# Fitting a helical minibinder to a SelB C-terminal domain protein

The starting design was an 83-residue minibinder of four helices, and it had no well-defined seat on its target, a SelB C-terminal domain-containing protein from Flavonifractor. All structures here were computed, and every statement about binding is a prediction from the modeled interface, not a measurement.

The target sequence, possibly one domain of the protein: MEPRFAGRIREARRACRRLKERGVLLELSPGHLLHAGAVRAAEARLRGRFGPAPFSLAEARDALGCSRRCALLLLEHWDASGVTRRQGEGRIFSTSA

The starting binder: MTLEEKVQKAYEYVENEGLAGMLKAHQILYQIFMEYPEFFKSEEDLEKFLSVLEKYIGGKQDDVESFKKALKEFKKDIEKILS

This is the structural model for those sequences.
Amino acid sequence: MEPRFAGRIREARRACRRLKERGVLLELSPGHLLHAGAVRAAEARLRGRFGPAPFSLAEARDALGCSRRCALLLLEHWDASGVTRRQGEGRIFSTSA
Amino acid sequence: MTLEEKVQKAYEYVENEGLAGMLKAHQILYQIFMEYPEFFKSEEDLEKFLSVLEKYIGGKQDDVESFKKALKEFKKDIEKILS
Repeated sequence: MEPRFAGRIREARRACRRLKERGVLLELSPGHLLHAGAVRAAEARLRGRFGPAPFSLAEARDALGCSRRCALLLLEHWDASGVTRRQGEGRIFSTSA
Repeated sequence: MTLEEKVQKAYEYVENEGLAGMLKAHQILYQIFMEYPEFFKSEEDLEKFLSVLEKYIGGKQDDVESFKKALKEFKKDIEKILS
């Protein structure tokens, strides 16, 4: 690996780490970073579409207009953070506090 | 594709596809973040870039229209650093 190229990669990784630590970037899976604002916008869209009603992965994908993988990563993130929970074969938004 | 062209493409995604475009635009912005630190020859300019990026993506961008406005400002700020 060329030293110059390696140095640039390390700088970018340090910057990503700082942004992740500050909550600005969210890593949904290795190498899949999204801005926290985009994640909040996606959550707001799904809350507006489904409210308290259960929804499927396919319904979330269609509401967001994104790939199935992107929708799944978002839902897994929200499951892990308590924003959504599974209910049957679908998901619902958890009741805010 | 130049930095300016990448930012313009990201803006077009958001304008044409709304939220779906916003999600696609973030892959382009991620590429900018990972690739364009190599174009900043000083620590000072890199810090300016990261500050501009943070201002853009750390603000309240909870809807497509706010995101579009922020992206326009991001483009202008980046051009200033590169000029």

Each variant was made from, and compared with, the best design so far, called the template.

## Helices 2 and 3 against the target

The first variant, M34K+F40Y+L50M+G59F, reduced predicted binding. Its substitutions fell in helix 2 (position 34), helix 3 (position 50) and the loops (40 and 59). Neither it nor the starting design could be placed reliably, so contacts could not explain the difference.

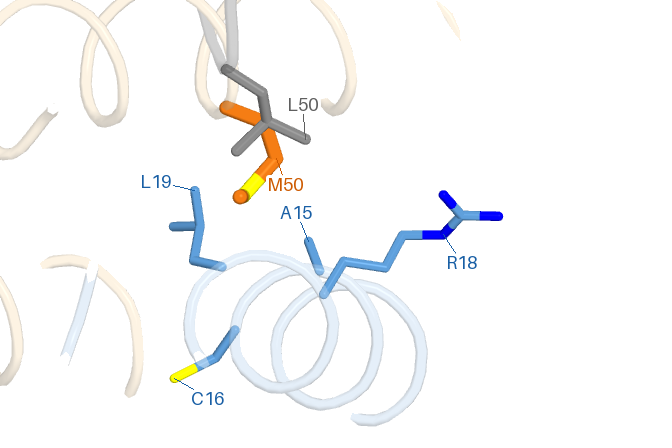
L50M near target A15, C16, R18 and L19, with the old side chain in gray, the new one in orange and target residues in blue. Each close-up shows one of several predicted models, with close polar atoms joined by dashes; only those that persist from model to model count as bonds in the text.

With K6L+Y30W+E43R+L50V, predicted binding improved greatly, and this variant became the template. The binder now had a definite position. W30 on helix 2 lay against target L25 and H35, while on helix 3, V50 met target L19 and R43 rested on target E11, though close to the positive charge of target R14. L6 on helix 1 made no lasting contact. The larger aromatic ring, the compact valine and the reversed charge beside a target glutamate were all plausible contributors, but none was tested alone.

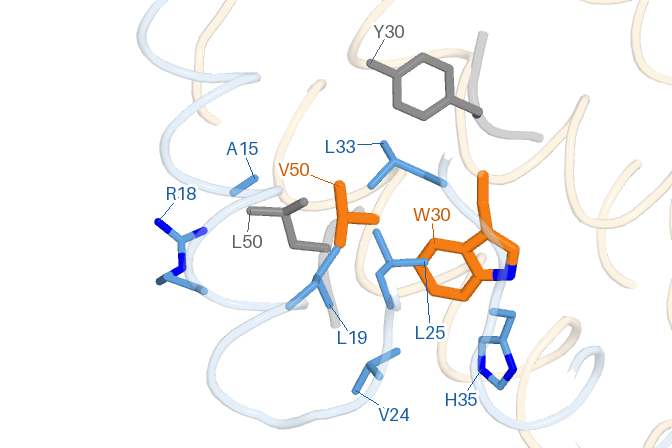
Y30W and L50V with target L19, V24, L25, L33 and H35.

Q27R+W30L+K41Y+G59E was expected to hurt binding badly, and the binder lost its defined position. In the template, Q27 had leaned on target L34, the K41 backbone had hydrogen-bonded to target R8, and G59 had grazed target H35 and G37. Leucine may have covered target L25 and H35 less well than tryptophan, though any of the four substitutions could have been responsible.

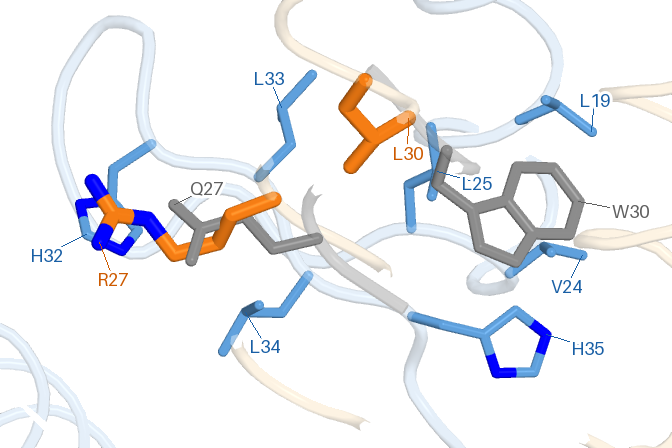
W30L and Q27R beside target L25, H32, L33, L34 and H35.

Predicted binding also fell sharply with L19Y+K24S+W30V+E54I, which could not be docked with confidence. Binder L19 had rested on target R45, and K24 had only brushed target G65. The clearer chemical losses were the broad ring of W30 and the carboxylate of E54, which had formed a salt bridge with target R22.

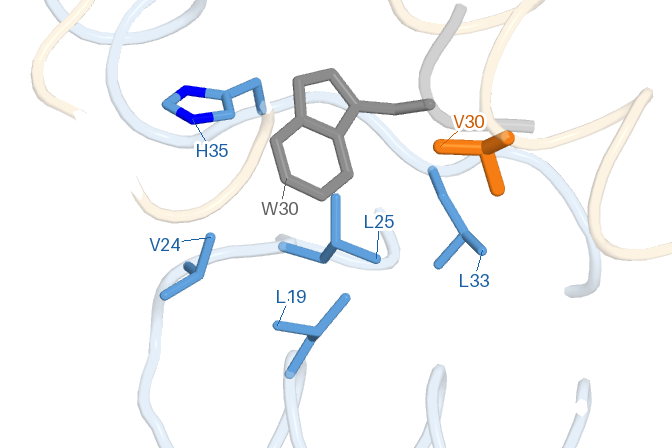
W30V among target L19, V24, L25, L33 and H35.

H26S+I57V improved predicted binding by a large margin and was carried forward. H26 on helix 2 had lain against target H35 and A38; the serine fitted against target L34 and H35 and hydrogen-bonded to the backbone of the latter. In the loop after helix 3, I57 had scarcely reached target H35, whereas V57 pressed against it and bonded to it through its own backbone.

Binder L19 also gained contact with target A41 and A42, and M22 with target A38, although Q31 lost a hydrogen bond to the backbone of target G31. The smaller side chains may together have let the helix and loop settle closer.

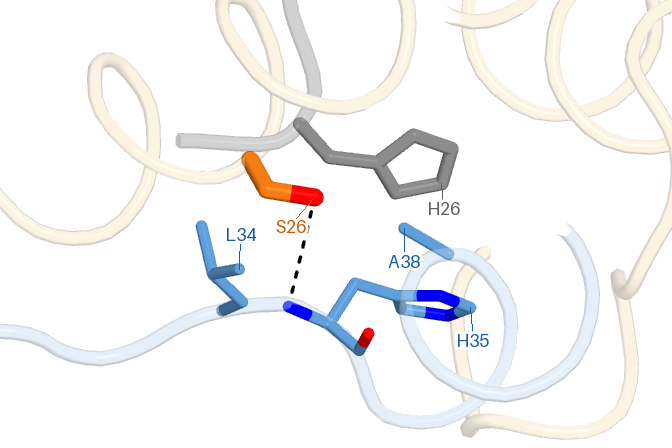
H26S next to target L34, H35 and A38.

## The two ends of helix 2

F33I+S51N+L53V left predicted binding essentially unchanged, so the template stayed. F33 had touched target C16 and L19, and I33 touched target A12 and C16, exchanging one nonpolar patch for another. V53 remained at the margin. N51 gained a hydrogen bond to target R18 while binder E47 lost its salt bridge to that arginine, so gains and losses may have canceled.

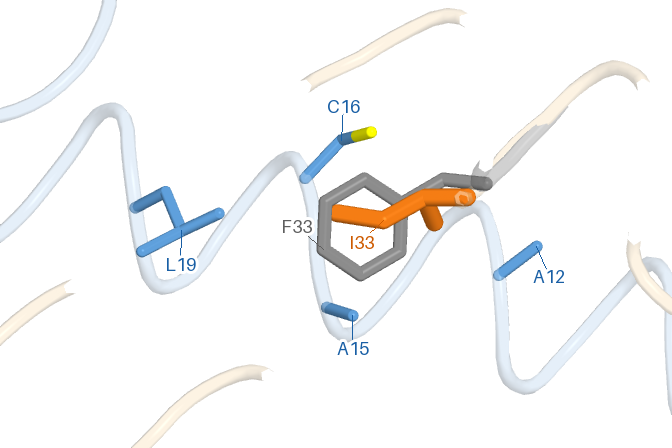
F33I facing target A12, A15, C16 and L19.

Q8E+F33I likewise made no appreciable difference to predicted binding and was not kept. Binder position 8, on helix 1, had no stable partner before or after, and I33 now touched only target A12. R43 lost a salt bridge with target E11, and binder E47 came near that same acid, without an evident net cost.

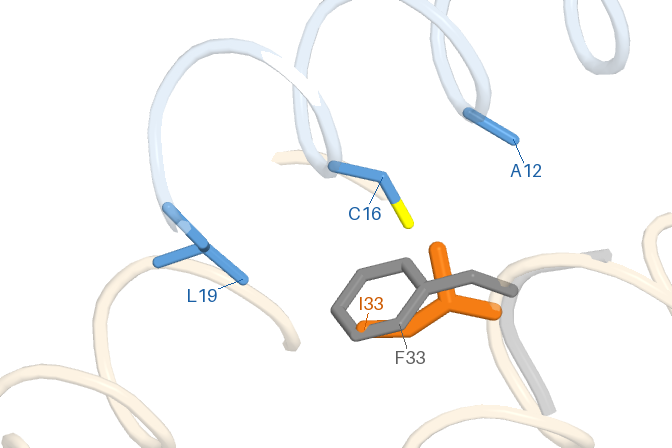
F33I with target A12, C16 and L19.

L19Q+F33I+D77E improved predicted binding and became the template. Q19 kept the leucine's neighbors, target A41, A42, R45 and L64; I33 lay on target A12 and C16; and E77 on helix 4 stayed out of the interface. Elsewhere, L23 reached target C66, G59 made a backbone-to-backbone hydrogen bond with target G37, and E54 traded its contact with target L19 for a salt bridge with target R18. The gain may have come from this reseating, which could not be assigned to one substitution.

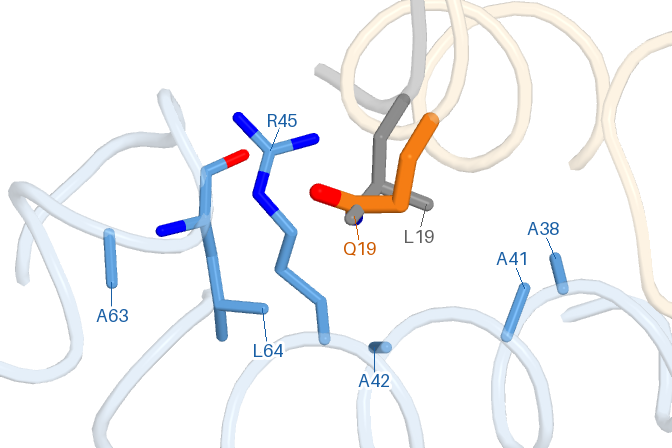
Binder L19Q against target A41, A42, R45 and L64.

## The loops and the target's arginines

S26I+K41G+G59L strongly reduced predicted binding, leaving no reliable arrangement of the two proteins. K41 had no regular partner in this template, but the other positions were well engaged. Isoleucine lacks the hydroxyl with which S26 had bonded to the backbone of target H35. The G59 backbone had bonded to target H35, G37 and R40, a close approach that a leucine may have obstructed.

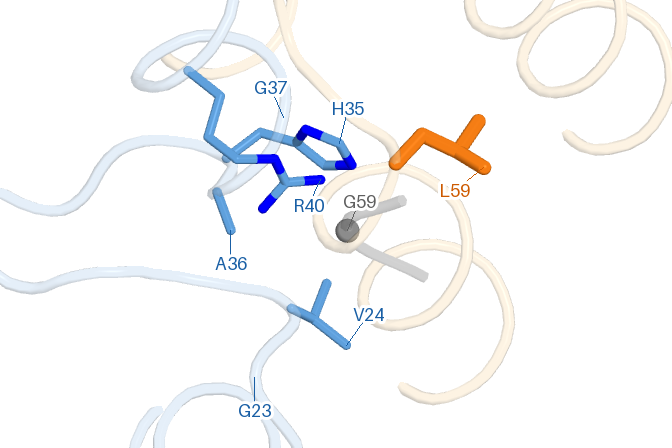
G59L, with the variant laid onto the template's pose, near target H35, A36, G37 and R40.

For Q19I+E54W+K60Y, predicted binding was reduced. I19 kept target A41, A42 and R45 but no longer reached target L64, and Y60 was as peripheral as the lysine had been. W54 spread over target L19, R22 and V24, at the price of the glutamate's salt bridges to target R18 and R22. Extra nonpolar contact was perhaps poor compensation on so basic a patch.

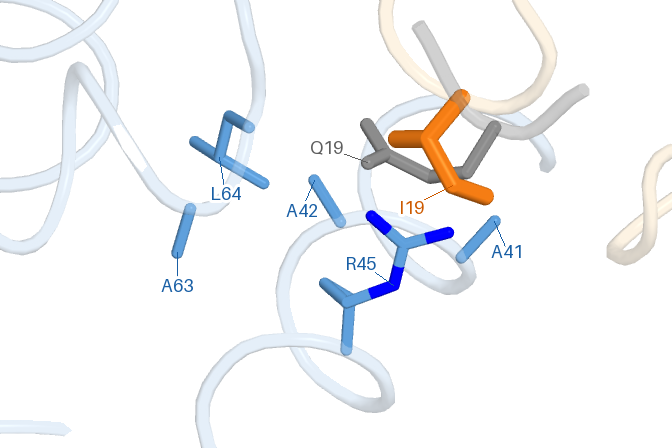
Q19I beside target A41, A42, R45 and L64.

E47I+V50M+D62S brought a steep drop in predicted binding, and the binder's placement became uncertain. It removed the acids that had paired with target R18 (binder E47) and target R40 (binder D62). It also put a longer side chain where V50 had nestled against target R18 and L19. Lost charge pairing, crowding or both could account for the result.

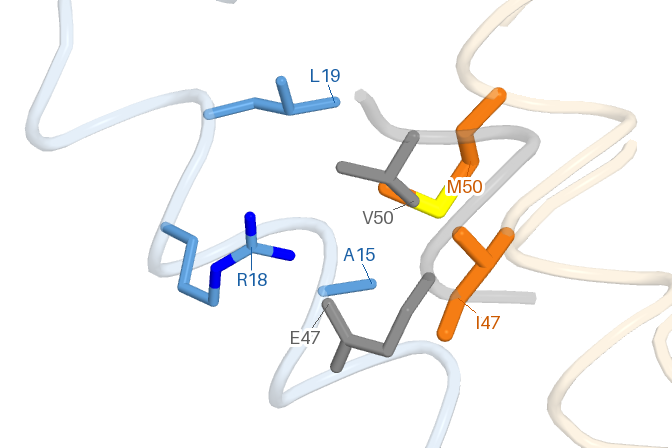
V50M and E47I opposite target A15, R18 and L19.

Q19D+K41R was expected to hurt binding severely, although the binder still docked. D19 retained only target R45, letting go of target A41, A42 and L64, while R41 just skimmed target R8. P37 picked up target I9, but L23 left target C66 and G59 lost its hydrogen bonds to target G37 and R40. A short, charged aspartate probably suited this largely nonpolar patch poorly, even with an arginine beside it.

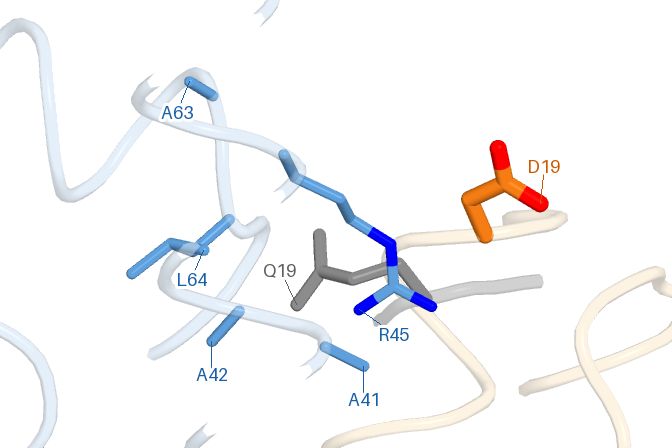
Q19D with target A41, A42, R45, A63 and L64.

The loop substitutions E38L+K41L+S42R+G58R greatly reduced predicted binding, and no dependable complex emerged. The old contacts offered little explanation: E38 had only a glancing contact with target R8, G58 was similarly loose against target G23, V24 and H35, and K41 and S42 had no consistent partners. An altered loop shape was one possibility.

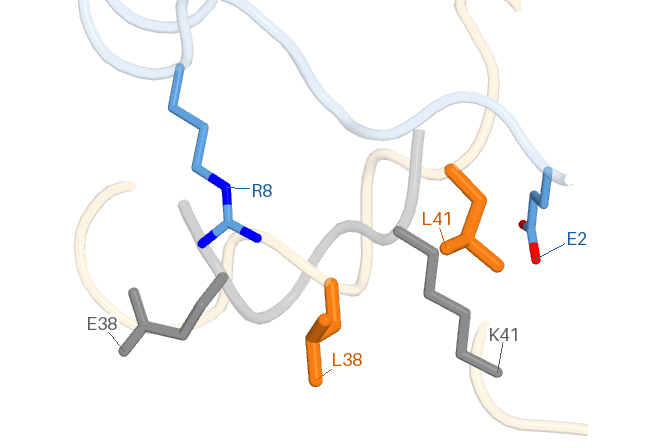
E38L and K41L, with the variant laid onto the template's pose, near target E2 and R8.

## The helical contact face and its edges

With M22I+S26Y+P37Q, predicted binding was much reduced and the docking became ill defined. M22 had covered target A38 and A41, and P37 had rested on target R8. Tyrosine has a hydroxyl, but at the end of a bulky ring, so it was unlikely to reproduce the close bond between S26 and the backbone of target H35.

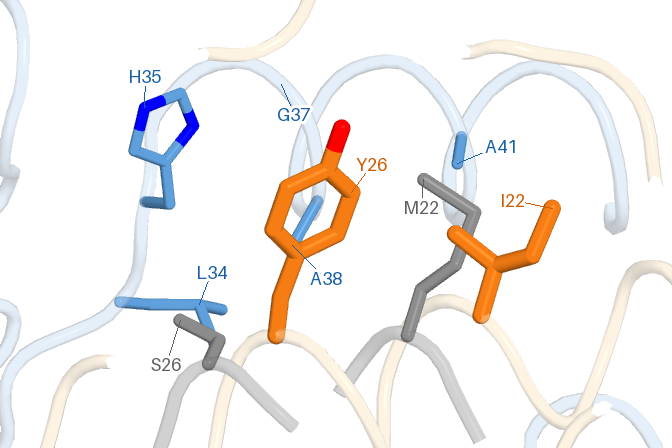
S26Y and M22I alongside target L34, H35, G37, A38 and A41.

W30Y+R43E+Q61F, which restored two starting residues, cut predicted binding substantially. Y30 touched target C16, L25 and L33, where W30 in this template touched only target L33, so having more neighbors did not by itself mean a better design. E43 gave up the salt bridge with target E11 and lay against target G7, consistent with repulsion between the acids. F61 rested on target H35 but could not keep the glutamine's hydrogen bond, and G59 lost its bond to target G37.

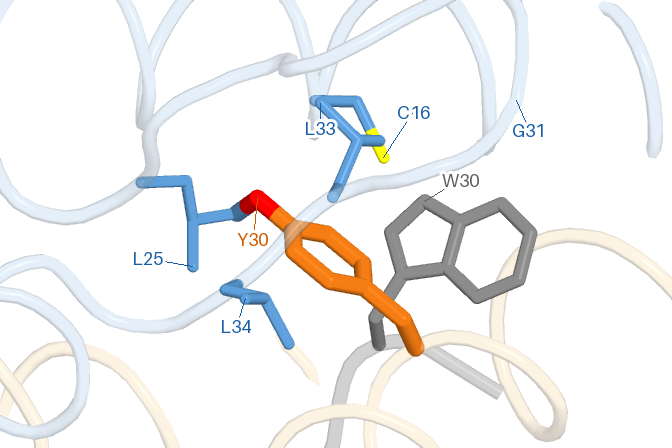
W30Y among target C16, L25, G31, L33 and L34.

L23V+E47L was also expected to hurt binding heavily, and the binder found no settled position. L23 had spanned target A38 and C66, which a shorter valine might not manage, and leucine could not replace the salt bridge from E47 to target R18. Both variants that removed this acid had fared badly, though each carried other substitutions.

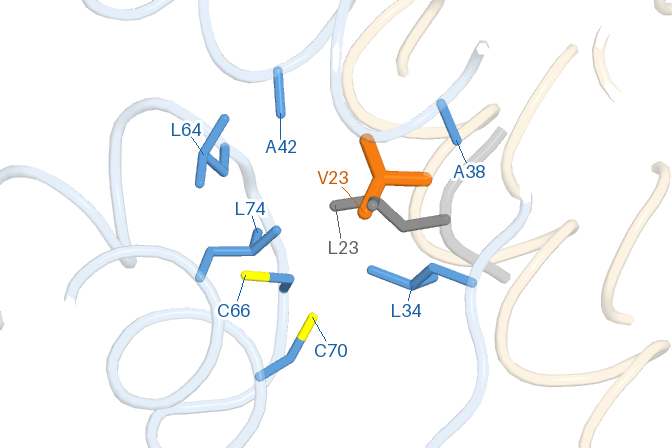
L23V facing target L34, A38, A42, L64 and C66.

A large reduction in predicted binding followed Q19Y+L23W+L46N+G59Y, again without a trustworthy placement. The rings at binder positions 19 and 23 may have been too bulky for the surface around target A38, A42 and L64. The variant also replaced L46, which had touched target E11, and the glycine whose backbone had tied the loop to the target.

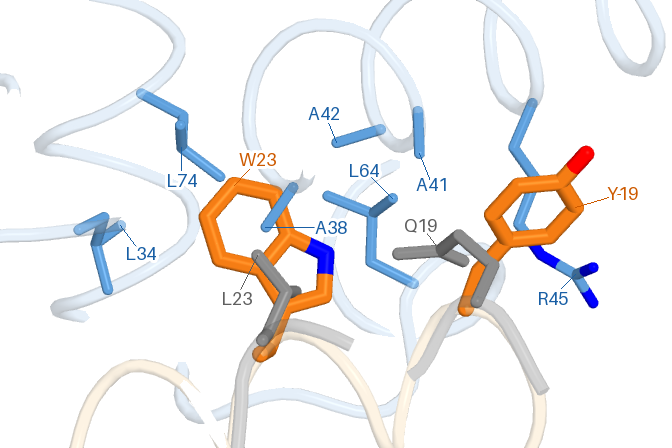
L23W and Q19Y near target L34, A38, A41, A42, R45 and L64.

Predicted binding was about the same with R43Y+L46S, and the template was retained. Y43 lost the salt bridge to target E11 but stayed in contact with it, and a hydrogen bond to target R14 replaced the close approach of like charges. S46 still touched target E11 and added a hydrogen bond to it. This looked like an even exchange of polar interactions.

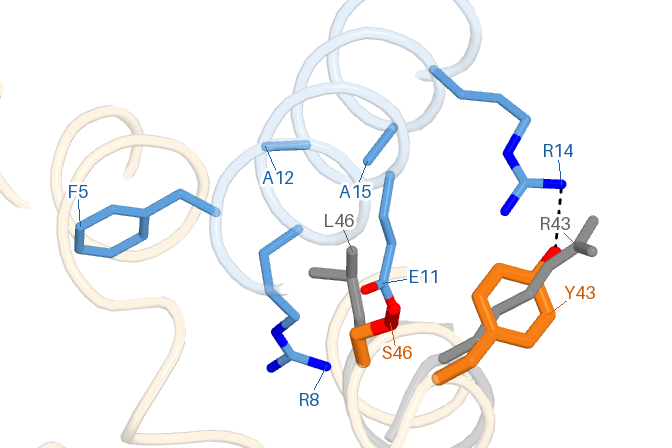
R43Y and L46S beside target R8, E11, A12, R14 and A15.

Q19H+K41F+G58A sharply reduced predicted binding and left the binder's position unresolved. A rigid histidine may have fitted target A41, A42, R45 and L64 less well than the flexible glutamine. K41 and G58 had contributed little direct contact, though alanine could have restricted the backbone next to G59.

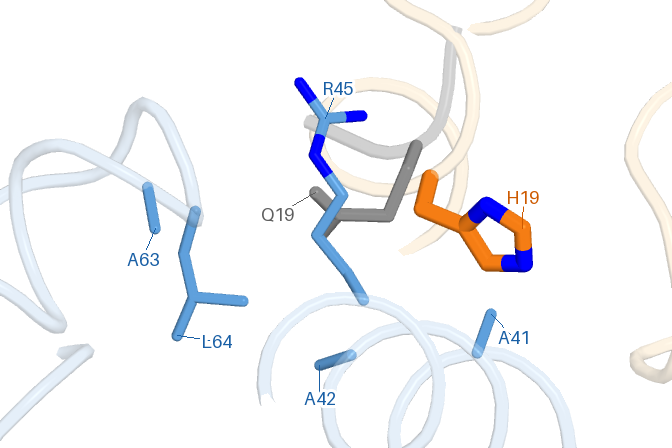
Q19H, with the variant laid onto the template's pose, against target A41, A42, R45 and L64.

## The interface as a whole

The best design was the template produced by L19Q+F33I+D77E. Relative to the start it carried K6L+L19Q+H26S+Y30W+F33I+E43R+L50V+I57V+D77E, with greatly improved predicted binding and a confidently modeled interface.

Its sequence: MTLEELVQKAYEYVENEGQAGMLKASQILWQIIMEYPEFFKSREDLEKFVSVLEKYVGGKQDDVESFKKALKEFKKEIEKILS

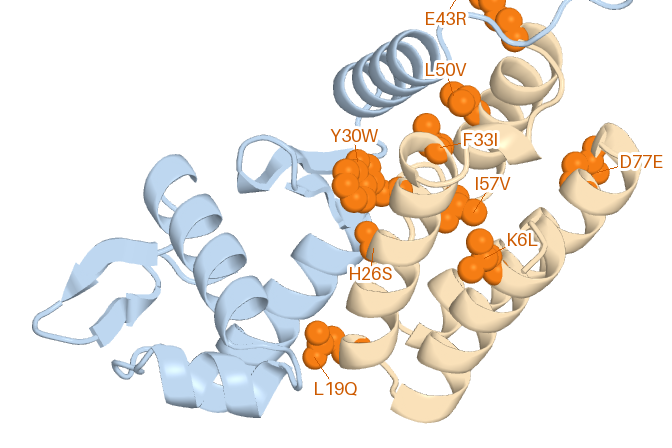
The final complex, with the target in pale blue, the binder in pale orange and side chains that differ from the start as orange spheres.

Because substitutions always came in groups, the preferences at single positions remained inferences. Along binder helix 2, the predictions favored a close, mostly nonpolar fit: a small serine at 26 bonding to the backbone of target H35, tryptophan at 30 over the target's strands, and M22 and L23 around target A38. Position 19 suited an uncharged, nonaromatic side chain able to reach target L64, as glutamine and leucine did. Position 33 accepted phenylalanine or isoleucine.

On helix 3, they favored a compact valine at 50, flanked by glutamates at 47 and 54 to meet target R18 and R22. Positions 43 and 46 were more permissive, accepting arginine with leucine or tyrosine with serine. The following loop did best with V57, glycines at 58 and 59, and Q61, preserving the hydrogen bonds around target H35 and G37, and with D62 paired to target R40.

The predictions argued against bulky side chains at binder positions 26 and 59, aliphatic replacements for W30, acids at 19 or 43, and removal of the carboxylates that faced the target's arginines.